# Minibinder changes at a helical face of an archaeal GINS protein

The target is a GINS family DNA replication protein from a Candidatus Jordarchaeia archaeon, possibly a single domain of it. Its site is largely helical, with leucines and aromatic residues bordered by polar side chains.

Target sequence: MESGGGSVFGVQFDVSRYLLRFENSPVKVIVVKDHPKIEVGKRSIGPFVEGREMSLRFWEAAELVQSGIVKYKEEIKFDVSGLYKQAWSESNKPQLQQIDPNFYQKLRMYYSDPIVEDSEKRRVEGLVTDLVSQRLSKILKIALRGGSRSEMTKNMTEEEKWLYDRLNSLLRSWEEGLRTFKREAD

The starting binder had 63 residues, forming two helices joined by a loop: MSEEEKESLIRALEALQDEVTEEFDALRKENGDGFNEKAIDRDEKFLISAIQIAIDSVRSMPN

Computed backbone of the complex, before any changes:
Amino acid sequence: MESGGGSVFGVQFDVSRYLLRFENSPVKVIVVKDHPKIEVGKRSIGPFVEGREMSLRFWEAAELVQSGIVKYKEEIKFDVSGLYKQAWSESNKPQLQQIDPNFYQKLRMYYSDPIVEDSEKRRVEGLVTDLVSQRLSKILKIALRGGSRSEMTKNMTEEEKWLYDRLNSLLRSWEEGLRTFKREAD
Amino acid sequence: MSEEEKESLIRALEALQDEVTEEFDALRKENGDGFNEKAIDRDEKFLISAIQIAIDSVRSMPN
Repeated sequence: MESGGGSVFGVQFDVSRYLLRFENSPVKVIVVKDHPKIEVGKRSIGPFVEGREMSLRFWEAAELVQSGIVKYKEEIKFDVSGLYKQAWSESNKPQLQQIDPNFYQKLRMYYSDPIVEDSEKRRVEGLVTDLVSQRLSKILKIALRGGSRSEMTKNMTEEEKWLYDRLNSLLRSWEEGLRTFKREAD
Repeated sequence: MSEEEKESLIRALEALQDEVTEEFDALRKENGDGFNEKAIDRDEKFLISAIQIAIDSVRSMPN
């Protein structure tokens, strides 16, 4: 194992690959208001014709939904009772529970949707914070144990697998550093 | 895990938070004033918070 540039224990961190994977994921939208084409970085999207279905990159869709030009084609609902049950199950069982593989993408779409009332978003935030906190604590414990990646990550979303890989790499480098330090101190 | 081992791991996790900030700052510099600035800020905040939860979990571990 070789150390990566800039990290304390040689852990290599590739934020650009993570960001590009999720932000560029395609999302289907329906145009709700006519609008001329828009320049988005190095490319152009539109023109937007009311009623037309389009496929946009996730970050484009989120901004245009916020601006009232498009809406997500699929309705996004968070059943508060369902979130309570999910969070309870996660809190009360020691293993990482199964979860919607698209949980984090749906959550981002939900928070970006202006149709959802701010008071509802705040209530859901509390439930989601509890759920995510329990899951991340379990993911850290899984990474500390180590093991085959496929077995260790089977109930994780892609976002969680990405985080697990970084934690696992950091922890293995940290353990190696401890072994070297202890030998030198002897 | 001893207190010394916890402290060492927490420092490594804090260094990882610093790397996240540096990487996102580099990403912003390379992308300029792009339409996706809010998405970049949101992703950075999520990752910093996730690492903070890991730090808090280490602090709660028994010795």

All structures and effects on binding described here were computed, not measured.

## The helix faces and connecting loop

The first mutant was E5Q/S8I/S57W. Binder E5 lay against target W174 and L178 and paired with K182, while binder S8 and S57 hydrogen-bonded to target W174 and S137. Predicted binding was much weaker, and the model found no reliable placement. Lost polar contacts or tryptophan's bulk could have been responsible.

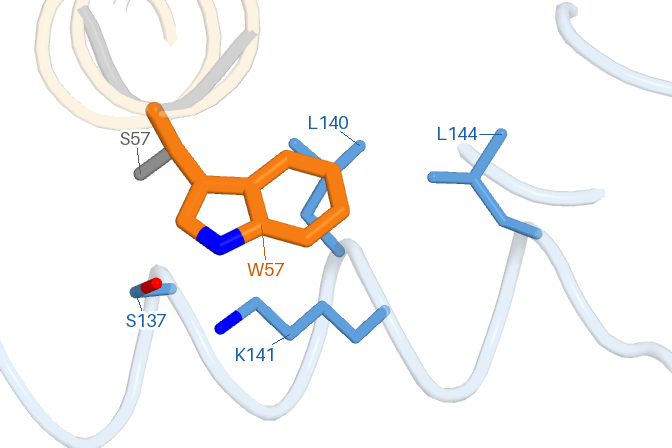
S57W overlaid on the earlier pose near target S137, L140, K141 and L144, with the old side chain gray, the new orange and target residues blue. Each close-up shows one of several predicted models, with close polar atoms joined by dashes; the discussion ignores those that don't recur across predictions.

R42M replaced a second-helix arginine that had no consistent target partner. This mutant was less likely to bind, by the model, and its pose was uncertain. The contacts offered no explanation.

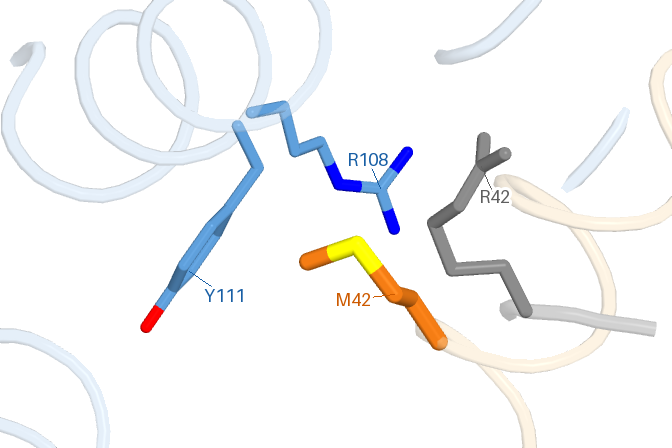
R42M beside target R108 and Y111.

F35V/N36S altered two loop residues that only grazed target W59. It came out ahead in the prediction and became the current lead. Both new residues rested on W59, and S36 hydrogen-bonded to target E63. Smaller side chains may have let the loop settle closer.

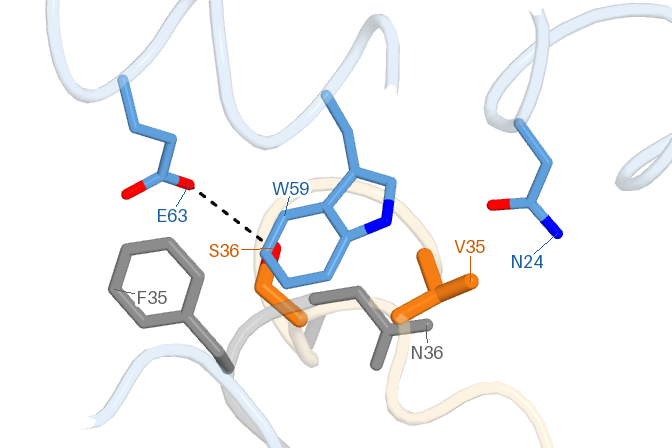
F35V/N36S near target N24, W59 and E63, with the old binder overlaid on the new pose.

D33E/V35W changed the valine on target W59 and an aspartate that hydrogen-bonded to target N24 and, through backbone, R57. The pair was expected to reduce affinity sharply. Binder E33 formed a salt bridge with R57 in place of those bonds, and W35 reached target I38, W59, E63 and L64. Despite these contacts, the larger residues may have disturbed the loop's fit.

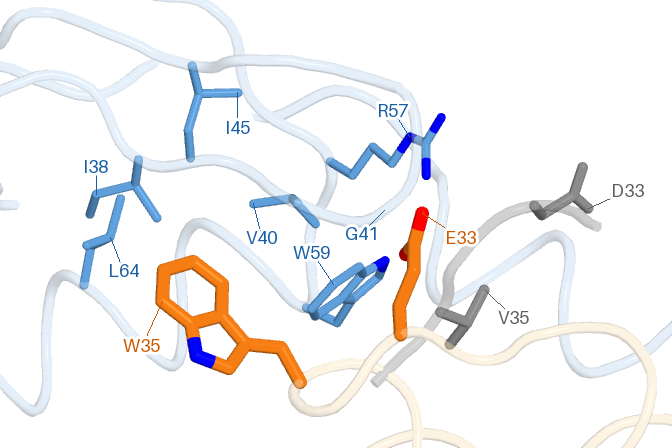
D33E/V35W near target I38, R57, W59 and L64, with the old binder overlaid on the new pose.

In F24M/S36P, the phenylalanine had touched target V15, and the serine W59 and E63. Binding was predicted to weaken. Binder M24 spread across target V15, S16 and L19, while P36 kept W59 but had no hydroxyl for E63, a plausible cost.

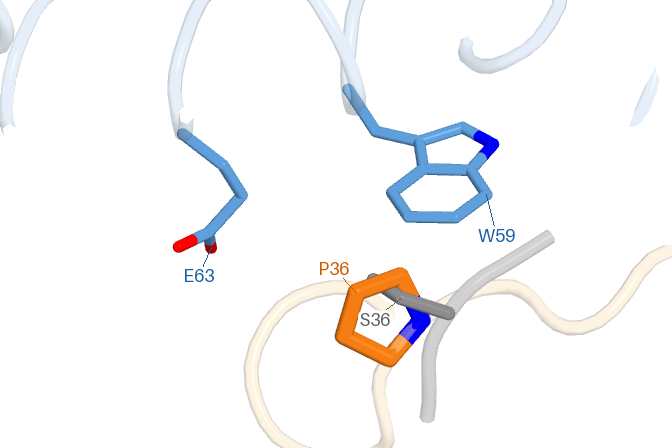
S36P beside target W59 and E63.

## The hydrophobic middle and helix ends

L47V shortened a second-helix residue lying on target F13 and W162. It was predicted to bind more tightly and took over as the current lead. Valine kept both partners and also met target Y18, suggesting that a compact side chain fitted this aromatic cluster better.

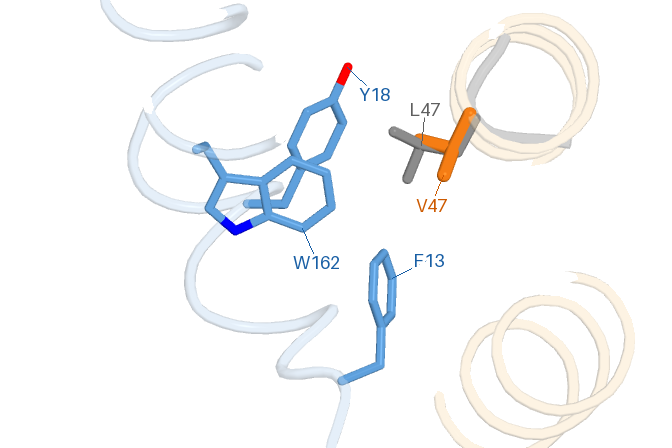
L47V among target F13, Y18 and W162.

L9Q/L13Y/E19Y changed the first helix, where the leucines had contacted target L171 and W174 (position 9) and L170 (position 13), and the glutamate had brushed V11. It fell far behind in the prediction, with no dependable pose. Bringing polar groups onto a hydrophobic patch was a possible cause.

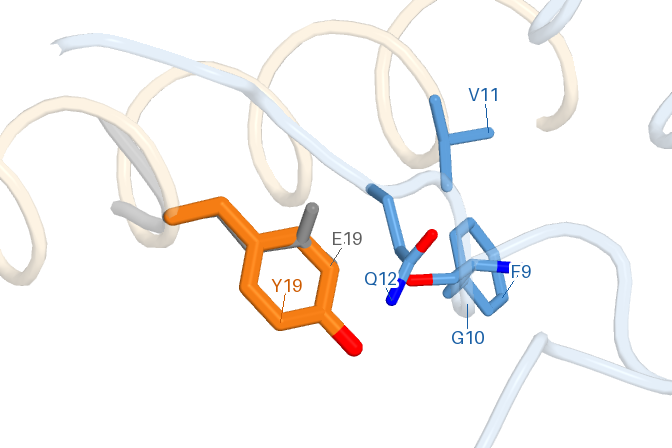
E19Y overlaid on the earlier pose near target F9, G10, V11 and Q12.

L9F/F24L exchanged the leucine on target L171 and W174 and the phenylalanine on target V15. This was predicted to impair binding severely. Binder F9 added target L170 and L24 added S16 and L19, but binder L27, D43 and V47 lost contact with target V15, Y18 and F13, respectively. The swaps may have unsettled packing farther away.

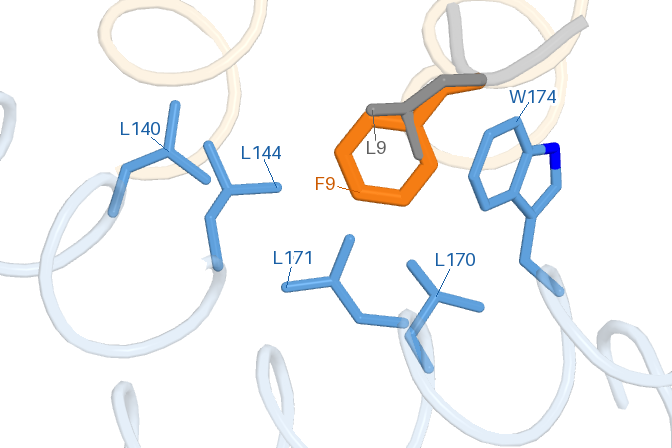
L9F near target L170, L171 and W174.

L13I/S57P replaced the leucine against target L170 and the serine hydrogen-bonded to target S137. The mutant was far less likely to bind, by the model, which could not place it with confidence. Proline probably disrupted the second helix while removing the hydroxyl, though L13I may have contributed.

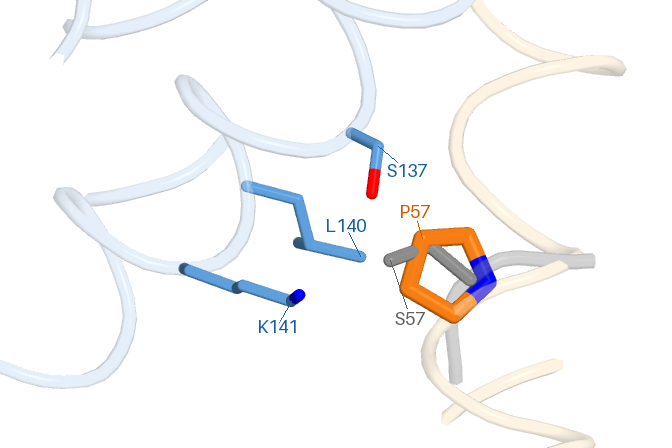
S57P near target S137, L140 and K141.

I48L/S57T/N63S changed that same serine and two residues without regular target contacts. The combination was expected to enhance affinity and became the current lead. Binder T57 kept the bond to target S137 and also touched L140 and K141, while L48 and S63 stayed out of contact. Threonine's extra methyl group may have helped, but its effect was not isolated.

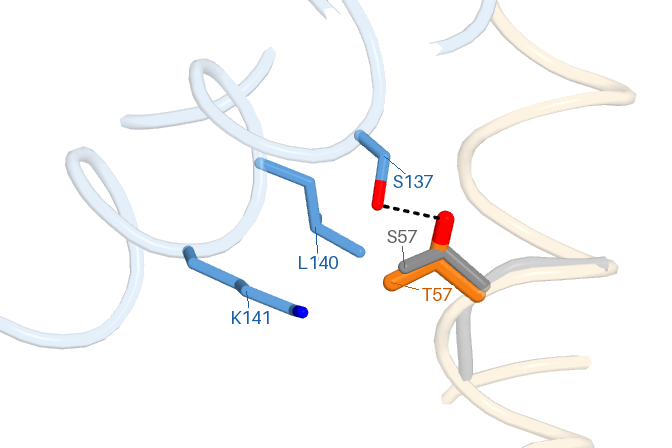
S57T near target S137, L140 and K141.

L13F enlarged a residue now only skimming target L167 and L170. Predicted binding was essentially unchanged, so leucine stayed. The ring packed against both and reached target L140, but binder A12 and A50 lost target L170 and L136, perhaps cancelling the gain.

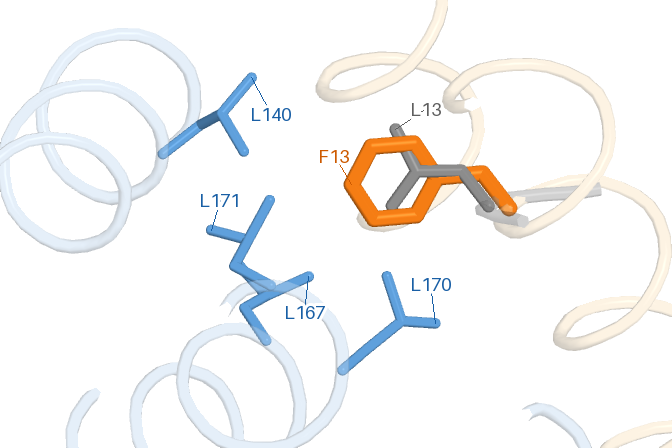
L13F among target L140, L167, L170 and L171.

R42M/A54I came next. Binder R42 now paired with target E23 but also lay against the like-charged R108, and binder A54 touched target L140. The mutant was predicted to improve binding and was carried forward. M42 retained the R108 contact without repulsion, and I54 spanned target L140 and L167. Fuller hydrophobic packing was a likely contributor, since R42M alone had fallen behind, although in an earlier background.

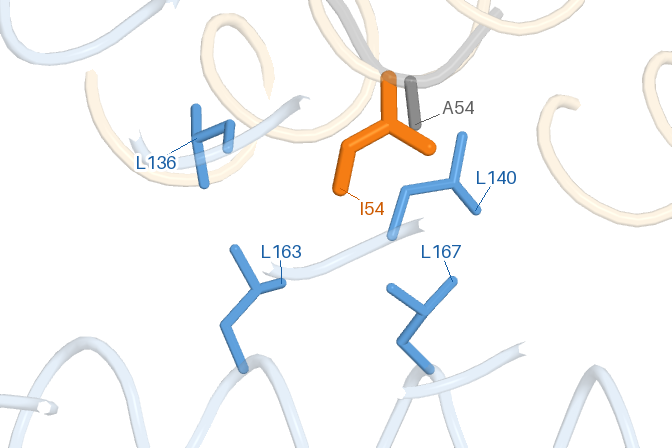
A54I among target L136, L140, L163 and L167.

## The central contacts and loop flanks

V20Y/L27F put rings in place of a valine just reaching target R166 and a leucine on target V15 and L19. It came out about level in the prediction and was not kept. Binder Y20 met target V15 and W162, and F27 covered S16, L19 and L20. Binder D43 lost target Y18 and E23, so packing may simply have been redistributed.

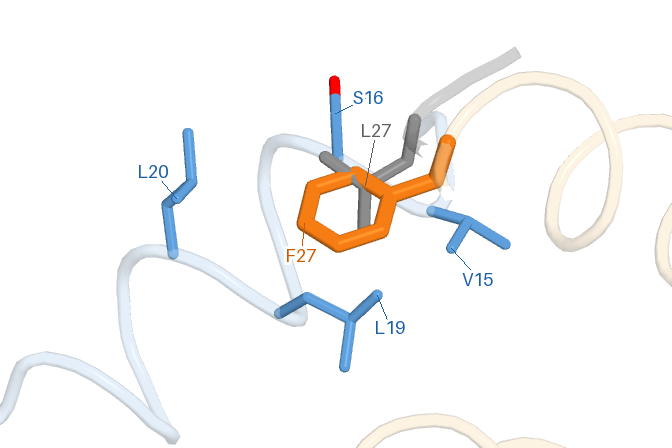
L27F near target V15, S16, L19 and L20.

I54K changed only the isoleucine against target L140 and L167. The model predicted much weaker binding and gave no trustworthy pose. Burying a charge among leucines was the likely penalty.

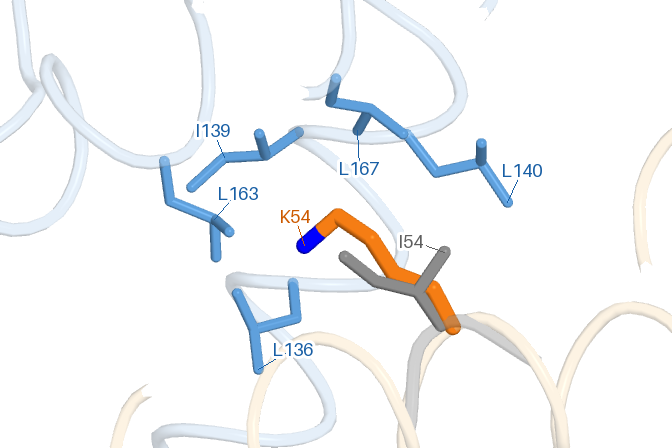
I54K overlaid on the earlier pose near target L136, L140, L163 and L167.

F24M/D33T replaced the phenylalanine on target V15 and the aspartate bonded to target N24 and R57. It was expected to reduce affinity. Binder M24 moved to target L19, and T33 touched target L20 but made neither hydrogen bond. Losing that anchor may have mattered, though F24M had also appeared in an earlier mutant that fell behind.

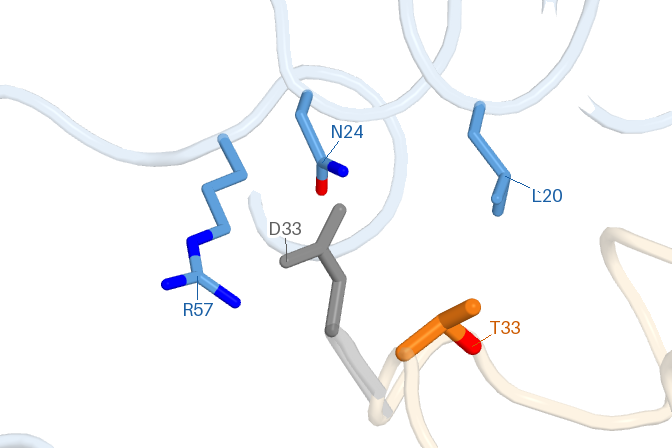
D33T near target L20, N24 and R57.

L27R/M42H/V47E altered residues that had rested on target V15 and L19 (position 27), R108 (42), and Y18 and W162 (47). Predicted binding dropped steeply. The binder shifted, its R27 and H42 found no stable partners, and its E47 paired with target R166. One salt bridge apparently could not replace the hydrophobic packing.

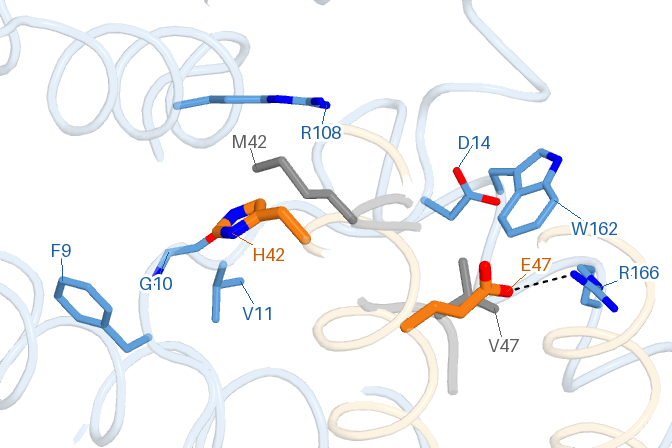
M42H/V47E near target R108, W162 and R166.

A39Y/F46I/T57Y changed an alanine lightly touching target E23, W59 and R108, a phenylalanine on target Y104, and the threonine on target S137 and L140. This mutant came out far behind in the prediction. Binder Y39 and Y57 hydrogen-bonded to target E63 and K141, but I46 lost contact and the pose moved, breaking binder D33's bond to target N24. The tyrosines may have pushed the binder out of position.

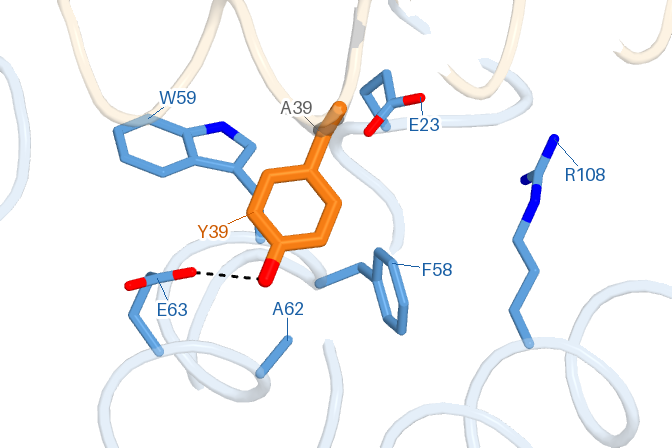
A39Y near target F58, W59, A62 and E63.

## What the predictions favor

The best design carried F35V/N36S/R42M/L47V/I48L/A54I/S57T/N63S. It had a confidently modelled interface and was predicted to bind far more tightly than the start.

Final sequence: MSEEEKESLIRALEALQDEVTEEFDALRKENGDGVSEKAIDMDEKFVLSAIQIIIDTVRSMPS

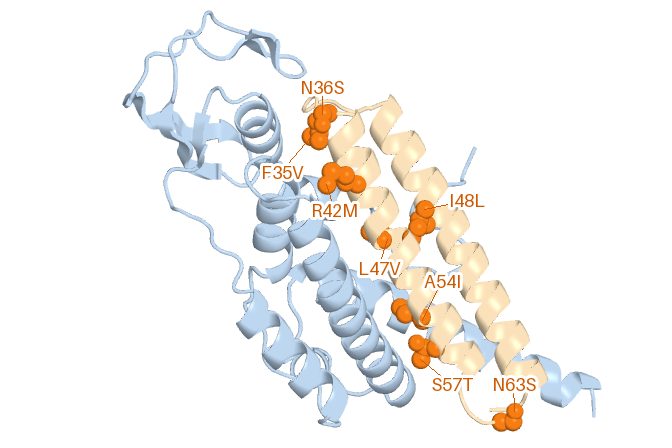
The final complex, with the target pale blue, the binder pale orange and side chains that differ from the start as orange spheres.

The predictions favored fitted hydrophobic packing along both helices. In the first, binder L9 and L13 covered target L170, L171 and W174, while binder F24 and L27 covered target V15 and L19. In the second, they favored a compact valine at 47 against target Y18 and W162, and isoleucine at 54 against target L140 and L167, with binder F46 retained on target Y104. Methionine at 42 was favored only in a later background, alongside I54.

At the edges, the model preferred small side chains: binder V35 and S36 on target W59, the serine also bonding to target E63, binder D33 at target N24 and R57, and binder T57 at target S137. Several of these preferences rested on combined changes.

The predictions argued against charge in the hydrophobic middle, especially at binder position 54, and against combinations placing proline at 36 or 57 or large rings at 9, 35, 39 or 57. Rings at 13, 20 and 27 were tolerated without predicted gain, and added contacts often came at the expense of others elsewhere.